User: What surface does this minibinder cover on its target, an Ivy family c-type lysozyme inhibitor from an unclassified Bradyrhizobium?

Target: MQWQFRLGLVVMYVACSPAIAAEPYLSNMIKKPAYAQTLKSLLDHAGNLPSWTQEVLKPKGARVESTAIHAAINGTVYDVFFSCEPHNCNAAALVVMFAPNGTQAWGALLKEGTISYLGTPSDAQQAVLKKELGPKL

Starting binder: QKEKILKFLEEKAEEAYRLAEEAKENGEPEEEVKRLELIGNIYESAILLLQQAKSIEEFKELVEQGRISHGSKEHADVEKKINKYVNYVQSQ

Predicted starting complex, target first:
């Protein structure tokens, strides 16, 4: 009997269409209450965050952001958002990943050359978060 | 072409942030300071979009989607200036 026909973990990036589907920026996504509450909870439970990250909770907060990407992990599509501190995007960045419908969130923070994870992401989630946290500028 | 567009975006972001600091130092209303910072944030975000884009055409589409998604006057104004410069570069 074969034992290994079901154990693949697959991380797959969903390509955006050329028409730039309605993948909003995080600043727009958090206008939805579920995403706002989930993001706030994620950041509140993370200790000792840099003050600039509080701007990420505000739709009009001062931050730099790129458009969403979508990552499939074992058939579930997560929304992933990059933000960074203005003028400091190579050293101060936050990536946030949401489960469908904003029911849960995870993150990765770049601060002072160190990466820390928020919300206890799985190994597959950490790989996505770390990749998206890499140099943008 | 991409290198010229990148330099343009960098210069515009820095100009906006410099004007925001001057406004703050001169005691201008906080709304004006925040408006200038937003302009800087939009240009700096466009640098990220340029790096993500596989072509200049895709870059223009990503900038347009930013305008549609956010809907602010500042996003529309910045998109217009970016498109004008991109069209200039492409006509060279």
């Amino acid at each position: 009997m074969q034992w290994q026909f079901r154990l693949g973990l697959v991380v797959m990036y969903v390509a955006c269409s050329p028409a730039i589907a309605a993948e909003p920026y995080l600043s727009n996504m958090i206008k939805k209450p579920a995403y706002a509450q989930t993001l706030k909870s994620l950041l509140d439970h993370a200790g000792n965050l840099p003050s600039w990250t509080q701007e990420v909770l505000k739709p009009k907060g001062a931050r730099v952001e790129s458009t969403a990407i979508h990552a499939a992990i074992n058939g579930t599509v997560y929304d992933v958002f990059f933000s960074c501190e203005p003028h400091n995007c190579n050293a101060a960045a936050l990536v946030v990943m949401f489960a469908p419908n904003g029911t849960q969130a995870w993150g990765a923070l770049l601060k002072e050359g160190t990466i820390s994870y928020l919300g206890t992401p799985s190994d597959a989630q950490q790989a996505v978060l770390k990749k998206e946290l890499g140099p943008k500028l | 072409q991409k290198e010229k567009i990148l330099k343009f975006l960098e210069e515009k972001a820095e100009e906006a942030y410099r004007l925001a600091e001057e406004a703050k130092e001169n005691g201008e209303p906080e709304e004006e300071v925040k408006r200038l910072e937003l302009i800087g944030n939009i240009y700096e975000s466009a640098i990220l979009l340029l790096q993500q884009a596989k072509s200049i055409e895709e870059f223009k589409e990503l900038v347009e989607q930013g305008r549609i998604s956010h809907g602010s006057k500042e996003h529309a104004d910045v998109e217009k200036k970016i498109n004008k410069y991109v069209n200039y570069v492409q006509s060279q």

Advisor: Mostly loops. The binder's second helix lies along target residues Val64 to Ser66 and reaches Phe82, Pro86, His87, Lys136 and Leu137. Its first helix also meets target His87, and its third meets target Tyr25, Ser27 and Glu65. All structures and outcomes here are model predictions, and experiments might show otherwise. Swapped residues are always the binder's, and the partners they touch are the target's.

User: Would a candidate with glutamate in place of Gln51, which hydrogen-bonds to the Lys136 backbone, outcompete the starting design?

Advisor: Plausibly not; they are predicted to be evenly matched. Glu51 finds no lasting partner, and binder Leu48 loses touch with Lys136, so these contacts seem dispensable. The starting design stays.

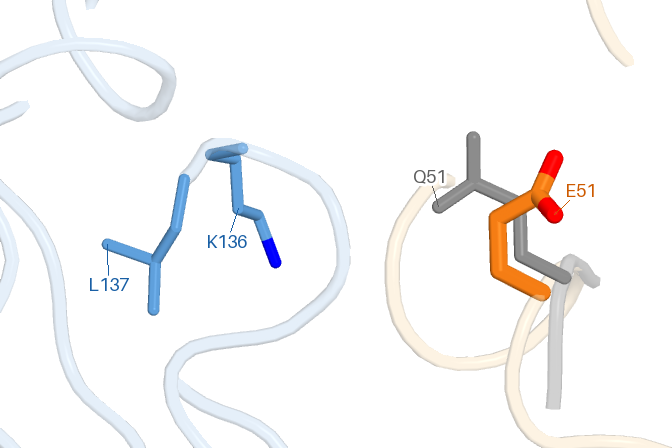
Glutamate in place of Gln51 near target Lys136 and Leu137, with the old side chain gray, the new one orange and target residues blue. The close-ups each come from a single predicted structure, whose polar contacts are dashed; the discussion ignores those that don't recur across predictions.

User: Leu62 grazes Tyr25 and Thr67, and Gln65 grazes Ile20 to Ala22. Is binding lost with serine in place of Leu62 and phenylalanine in place of Gln65?

Advisor: Yes, predicted binding declines sharply. The binder has no reliable placement, and neither swap can be blamed alone.

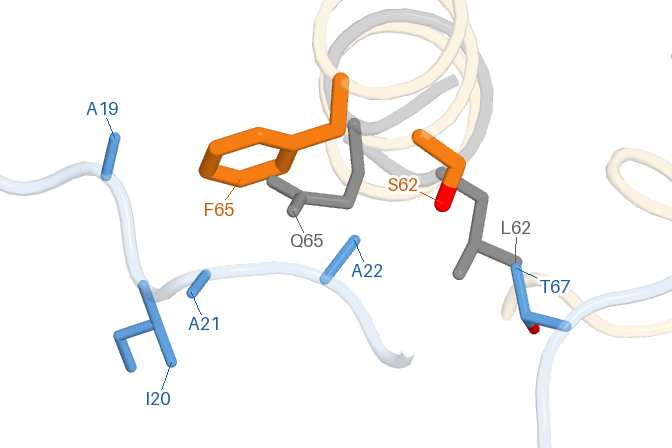
Serine at 62 and phenylalanine at 65, with target Ala19 to Ala22 and Thr67.

User: Ser45 hydrogen-bonds to the Glu65 backbone, and Gly66 skims Tyr25. Evaluate arginine in place of Ser45 with tyrosine in place of Gly66.

Advisor: Predicted affinity decreases greatly, and no dependable complex emerges. Both swaps put bulk where small residues face the target, so either may cause crowding.

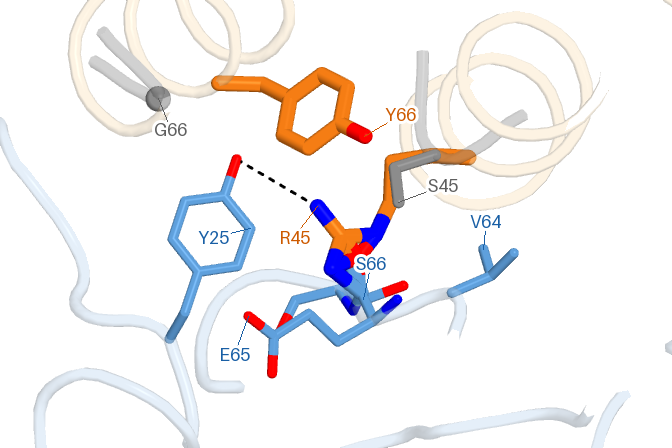
Arginine at 45 and tyrosine at 66, with target Tyr25 and Val64 to Ser66.

User: Gln52 lightly touches Ser66 and Thr67. Would leucine in place of Gln52 outcompete the starting design?

Advisor: No, it is predicted to lose badly, with its position on the target uncertain. Leucine cannot hydrogen-bond to those hydroxyls, which suggests a need for polarity here.

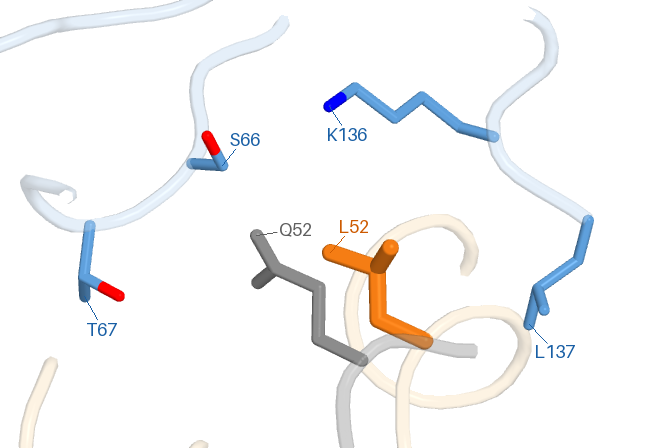
Leucine at 52, with target Ser66, Thr67, Lys136 and Leu137.

User: Is binding lost with just valine in place of Gly66, the glycine skimming Tyr25?

Advisor: Yes, modelled binding declines. Val66 rests against Tyr25, but binder Ile47 and Leu48 both lose Leu137. The added bulk may shift the binder.

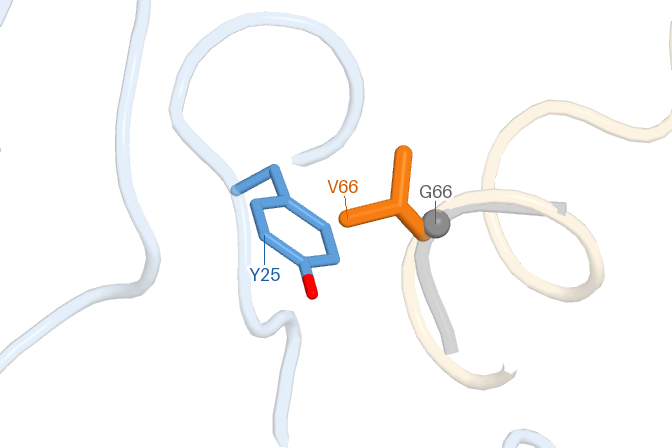
Valine at 66 beside target Tyr25, with the old binder laid onto the new pose.

User: Pro29, in a loop, has no stable partner, while Gln52 brushes Ser66 and Thr67. Evaluate aspartate in place of Pro29 with arginine in place of Gln52.

Advisor: Predicted affinity increases, making this the best design so far. Arg52 hydrogen-bonds to Ser66, Thr67 and the backbone of Thr67 and Ala68, while Asp29 makes no lasting contact. Arginine's reach and hydrogen-bond donors offer a likely explanation, though the pairing leaves the credit unsettled.

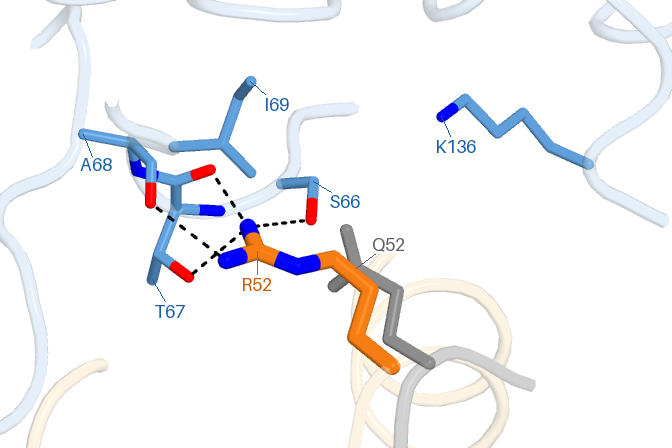
Arginine at 52, with target Ser66 to Ile69 and Lys136.

User: Leu49 grazes Tyr25, Ser66 and Thr67; Ser69 lies against Tyr25 and hydrogen-bonds to Asn28. Would tyrosine in place of Leu49 with glutamate in place of Ser69 outcompete the best design so far?

Advisor: No, the prediction is that it would lose. Tyr49 touches and hydrogen-bonds to Tyr25, Glu69 keeps serine's partners, and binder Gln65 bonds to the Glu23 backbone. However, binder Ser45 loses its bond to Glu65, and Ile47 loses Leu137. Either larger residue might displace the second helix.

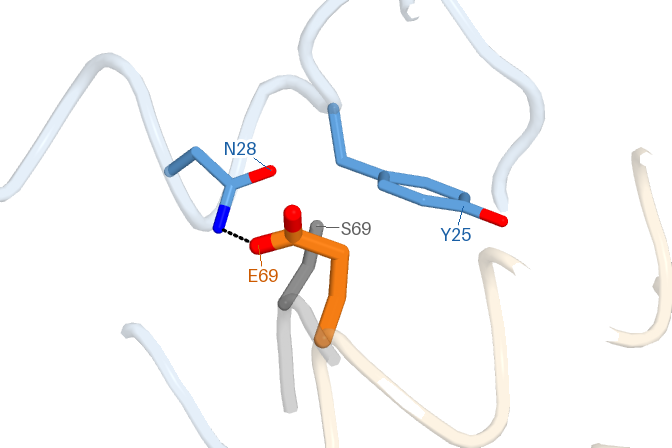
Glutamate at 69, with target Tyr25 and Asn28.

User: Leu48 nestles among Val64, Glu65, Ser66, Phe82 and Lys136. Is binding lost with methionine in place of Leu48?

Advisor: Yes, computed binding declines steeply. Met48 retains only Phe82, and binder Ile47 loses Leu137. Both side chains are hydrophobic, so leucine's branched shape probably matters.

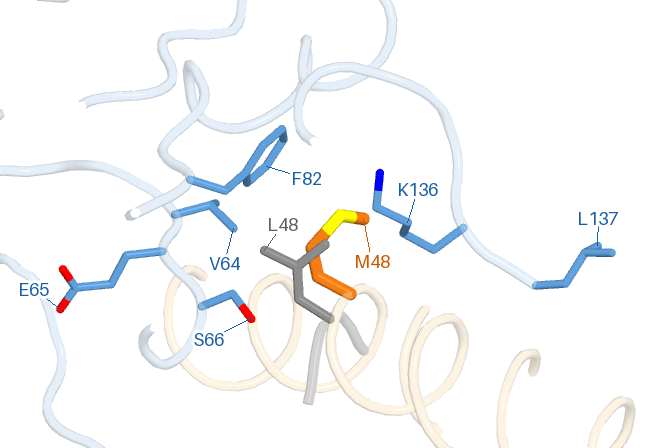
Methionine at 48, with target Val64 to Ser66, Phe82, Lys136 and Leu137.

User: Evaluate tryptophan in place of Leu62, which only brushes Tyr25 and Thr67.

Advisor: Predicted affinity decreases greatly, with no trustworthy binding arrangement. Such light contacts don't explain this; leucine may help position the binder's helices.

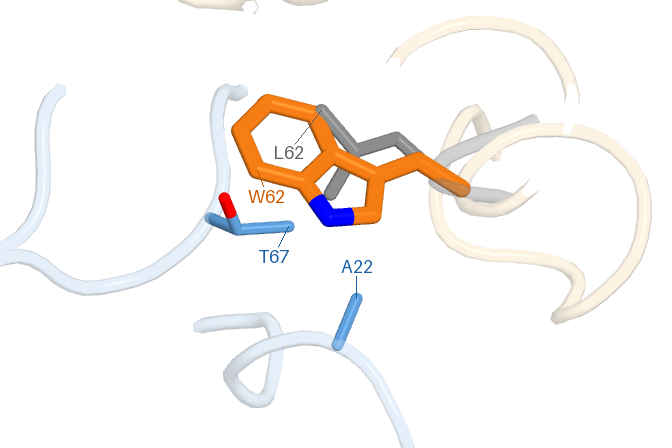
Tryptophan at 62 near target Ala22 and Thr67, with the variant laid onto the earlier design's pose.

User: Gln65 now leans on Ala22. Would leucine in place of Gln65 outcompete the best design so far?

Advisor: Yes, it is predicted to win, and it is carried forward. Leu65 settles against Pro24, whose nonpolar ring likely suits a hydrophobic neighbor of moderate size.

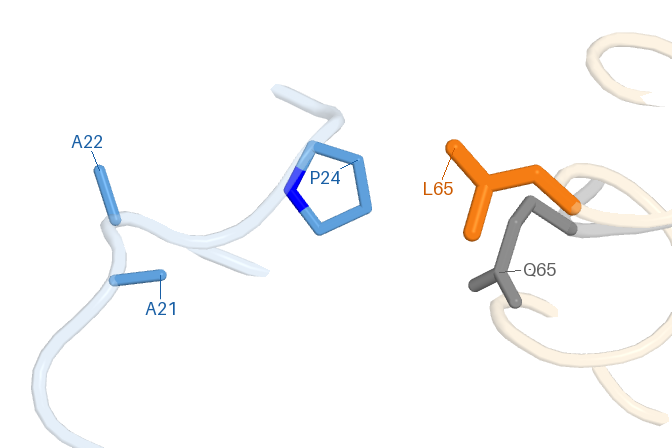
Leucine at 65, with target Ala21, Ala22 and Pro24.

User: Is binding lost with leucine in place of Lys4, which has no regular target contact?

Advisor: No, predicted binding is preserved, presumably because Leu4 is also away from the interface. The swap is not kept.

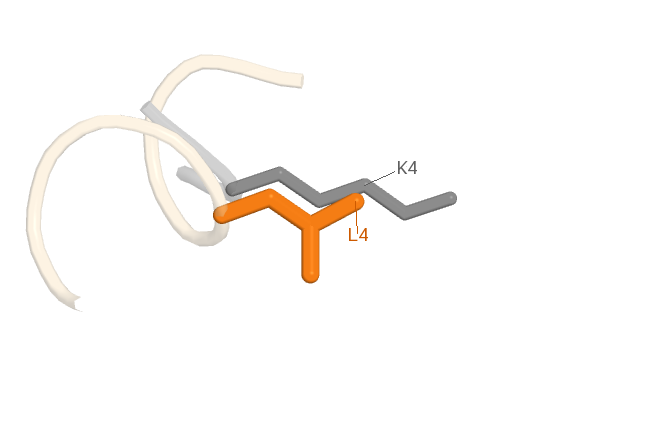
Leucine at 4, with no target residue close enough to draw.

User: Tyr17 rests on His87, and Leu62 still skims Tyr25 and Thr67. Evaluate lysine in place of Tyr17 with phenylalanine in place of Leu62.

Advisor: Predicted affinity decreases greatly. Lys17 still touches His87, the Phe62 backbone bonds to Tyr25, and binder Leu49 gains Thr67, while binder Asn41 loses Arg63. Either swap could be responsible, though every candidate replacing Leu62 so far fares badly.

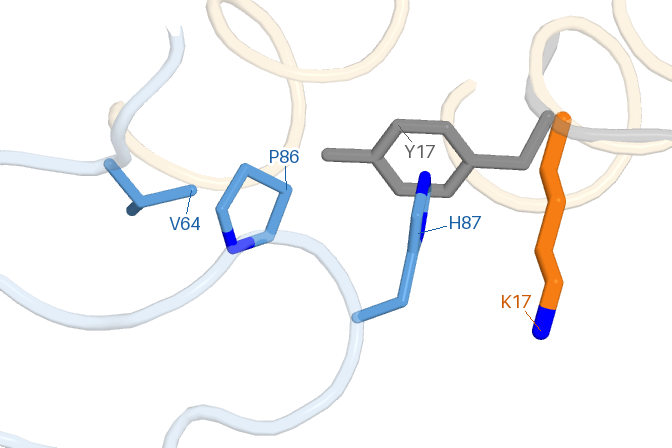
Lysine at 17, with target Val64, Pro86 and His87.

User: Would alanine in place of Leu49, which brushes Tyr25, Ser66 and Thr67, outcompete the best design so far?

Advisor: Yes, the predictions favor it, and it becomes the best design so far. Ala49 has no persistent partner, and binder Asn41 moves from Arg63 to Val64. Less bulk may let the helix seat more comfortably, consistent with the poorer candidate carrying Tyr49.

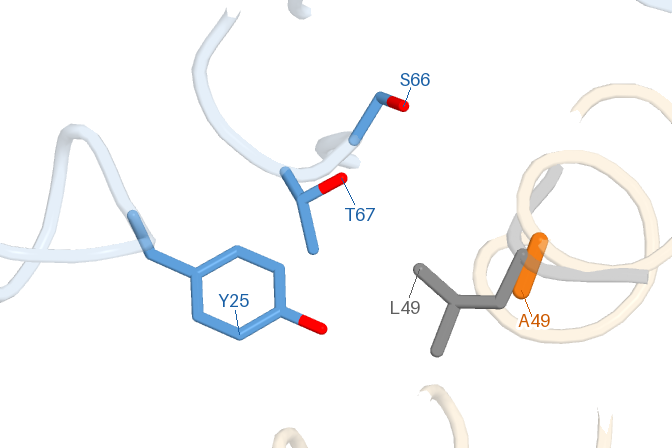
Alanine at 49, with target Tyr25, Ser66 and Thr67.

User: Is binding lost with lysine in place of Gln51, which hydrogen-bonds to the Lys136 backbone?

Advisor: No, modelled binding is preserved. Lys51 lies against Lys136 and Leu137 and bonds to both backbones, and binder Glu14 touches His87. Since neither charge makes much difference, position 51 seems tolerant. Glutamine stays.

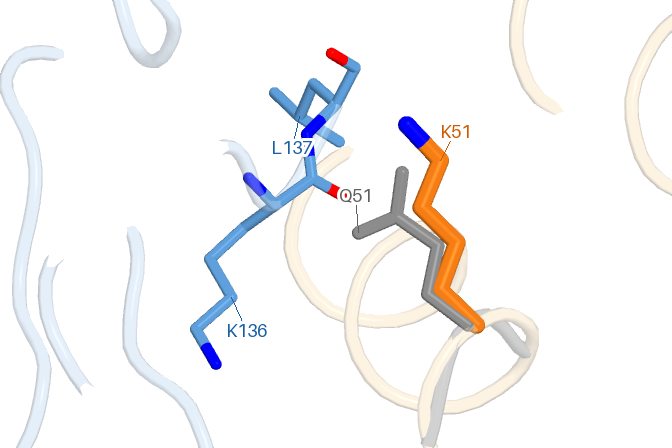
Lysine at 51, with target Lys136 and Leu137.

User: Arg52 hydrogen-bonds to Ser66 and Thr67 and forms a salt bridge with Glu132, though it sits near the positive Lys136. Evaluate isoleucine in place of Arg52.

Advisor: Predicted affinity decreases greatly, and the binder's placement becomes unreliable. Like leucine earlier, isoleucine offers no side-chain hydrogen bonds or charge, which probably outweighs any relief from repulsion.

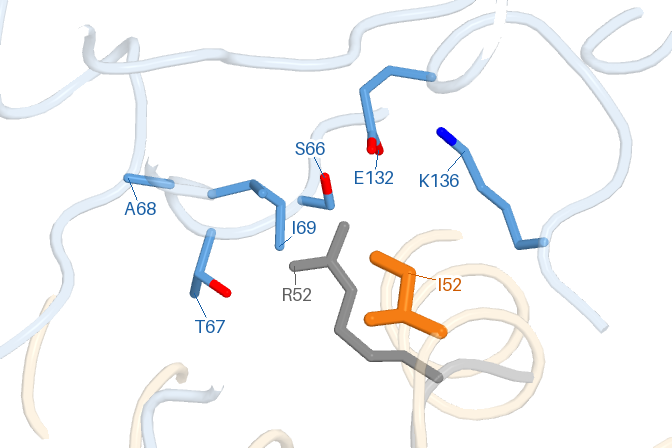
Isoleucine at 52, with target Ser66 to Ile69, Glu132 and Lys136.

User: Lys12 has no consistent target partner. Would glutamine in place of Lys12 outcompete the best design so far?

Advisor: Plausibly not; the predictions are about even. Binder Glu14 picks up His87, but Gln12 itself finds no partner, which likely explains the tie. Lysine stays.

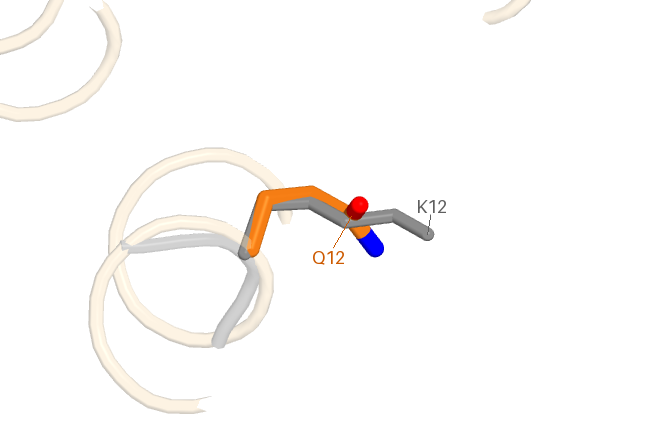
Glutamine at 12, with no target residue close enough to draw.

User: Is binding lost with valine in place of Ser45, which hydrogen-bonds to the Glu65 backbone?

Advisor: Yes, predicted binding declines sharply. Val45 touches Val64 but lacks that bond, and binder Asn41 trades Val64 and Pro86 for a bond to the Arg63 backbone. Together with the arginine candidate, this suggests the site needs a small hydroxyl-bearing side chain.

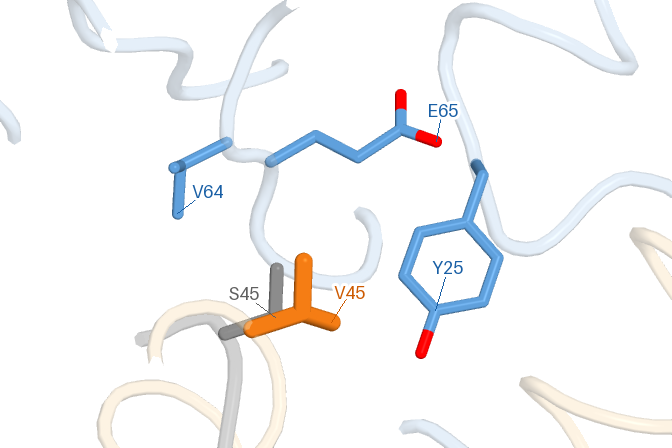
Valine at 45, with target Tyr25, Val64 and Glu65.

User: Which design is best overall, and what does this target want?

Advisor: The best carries aspartate in place of Pro29, alanine in place of Leu49, arginine in place of Gln52 and leucine in place of Gln65. It is predicted to bind far better than the start, with a confidently modelled interface.

Final binder: QKEKILKFLEEKAEEAYRLAEEAKENGEDEEEVKRLELIGNIYESAILALQRAKSIEEFKELVELGRISHGSKEHADVEKKINKYVNYVQSQ

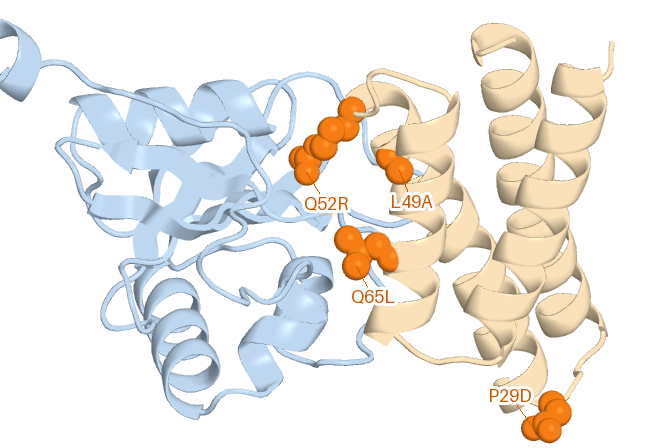
The final complex, with the target pale blue, the binder pale orange and side chains that differ from the start as orange spheres.

The predictions favor a second helix with a small hydrogen-bond donor, Ser45, at the target's Glu65 backbone; a branched hydrophobe, Leu48, against Val64 and Phe82; little bulk at 49; and a long, positive Arg52 reaching Ser66, Thr67 and Glu132. On the third helix, they favor Leu65 against target Pro24, with Leu62 and Gly66 retained.

Binder Glu14, Tyr17, Asn41 and Glu44 cover the patch of target Val64, Pro86 and His87, while binder Ser69 and His70 hold target Tyr25, though none is tested alone. Binder positions 4, 12 and 51 appear tolerant. The predictions argue against hydrophobic replacements at 45 or 52, methionine at 48, and added bulk at 62 or 66.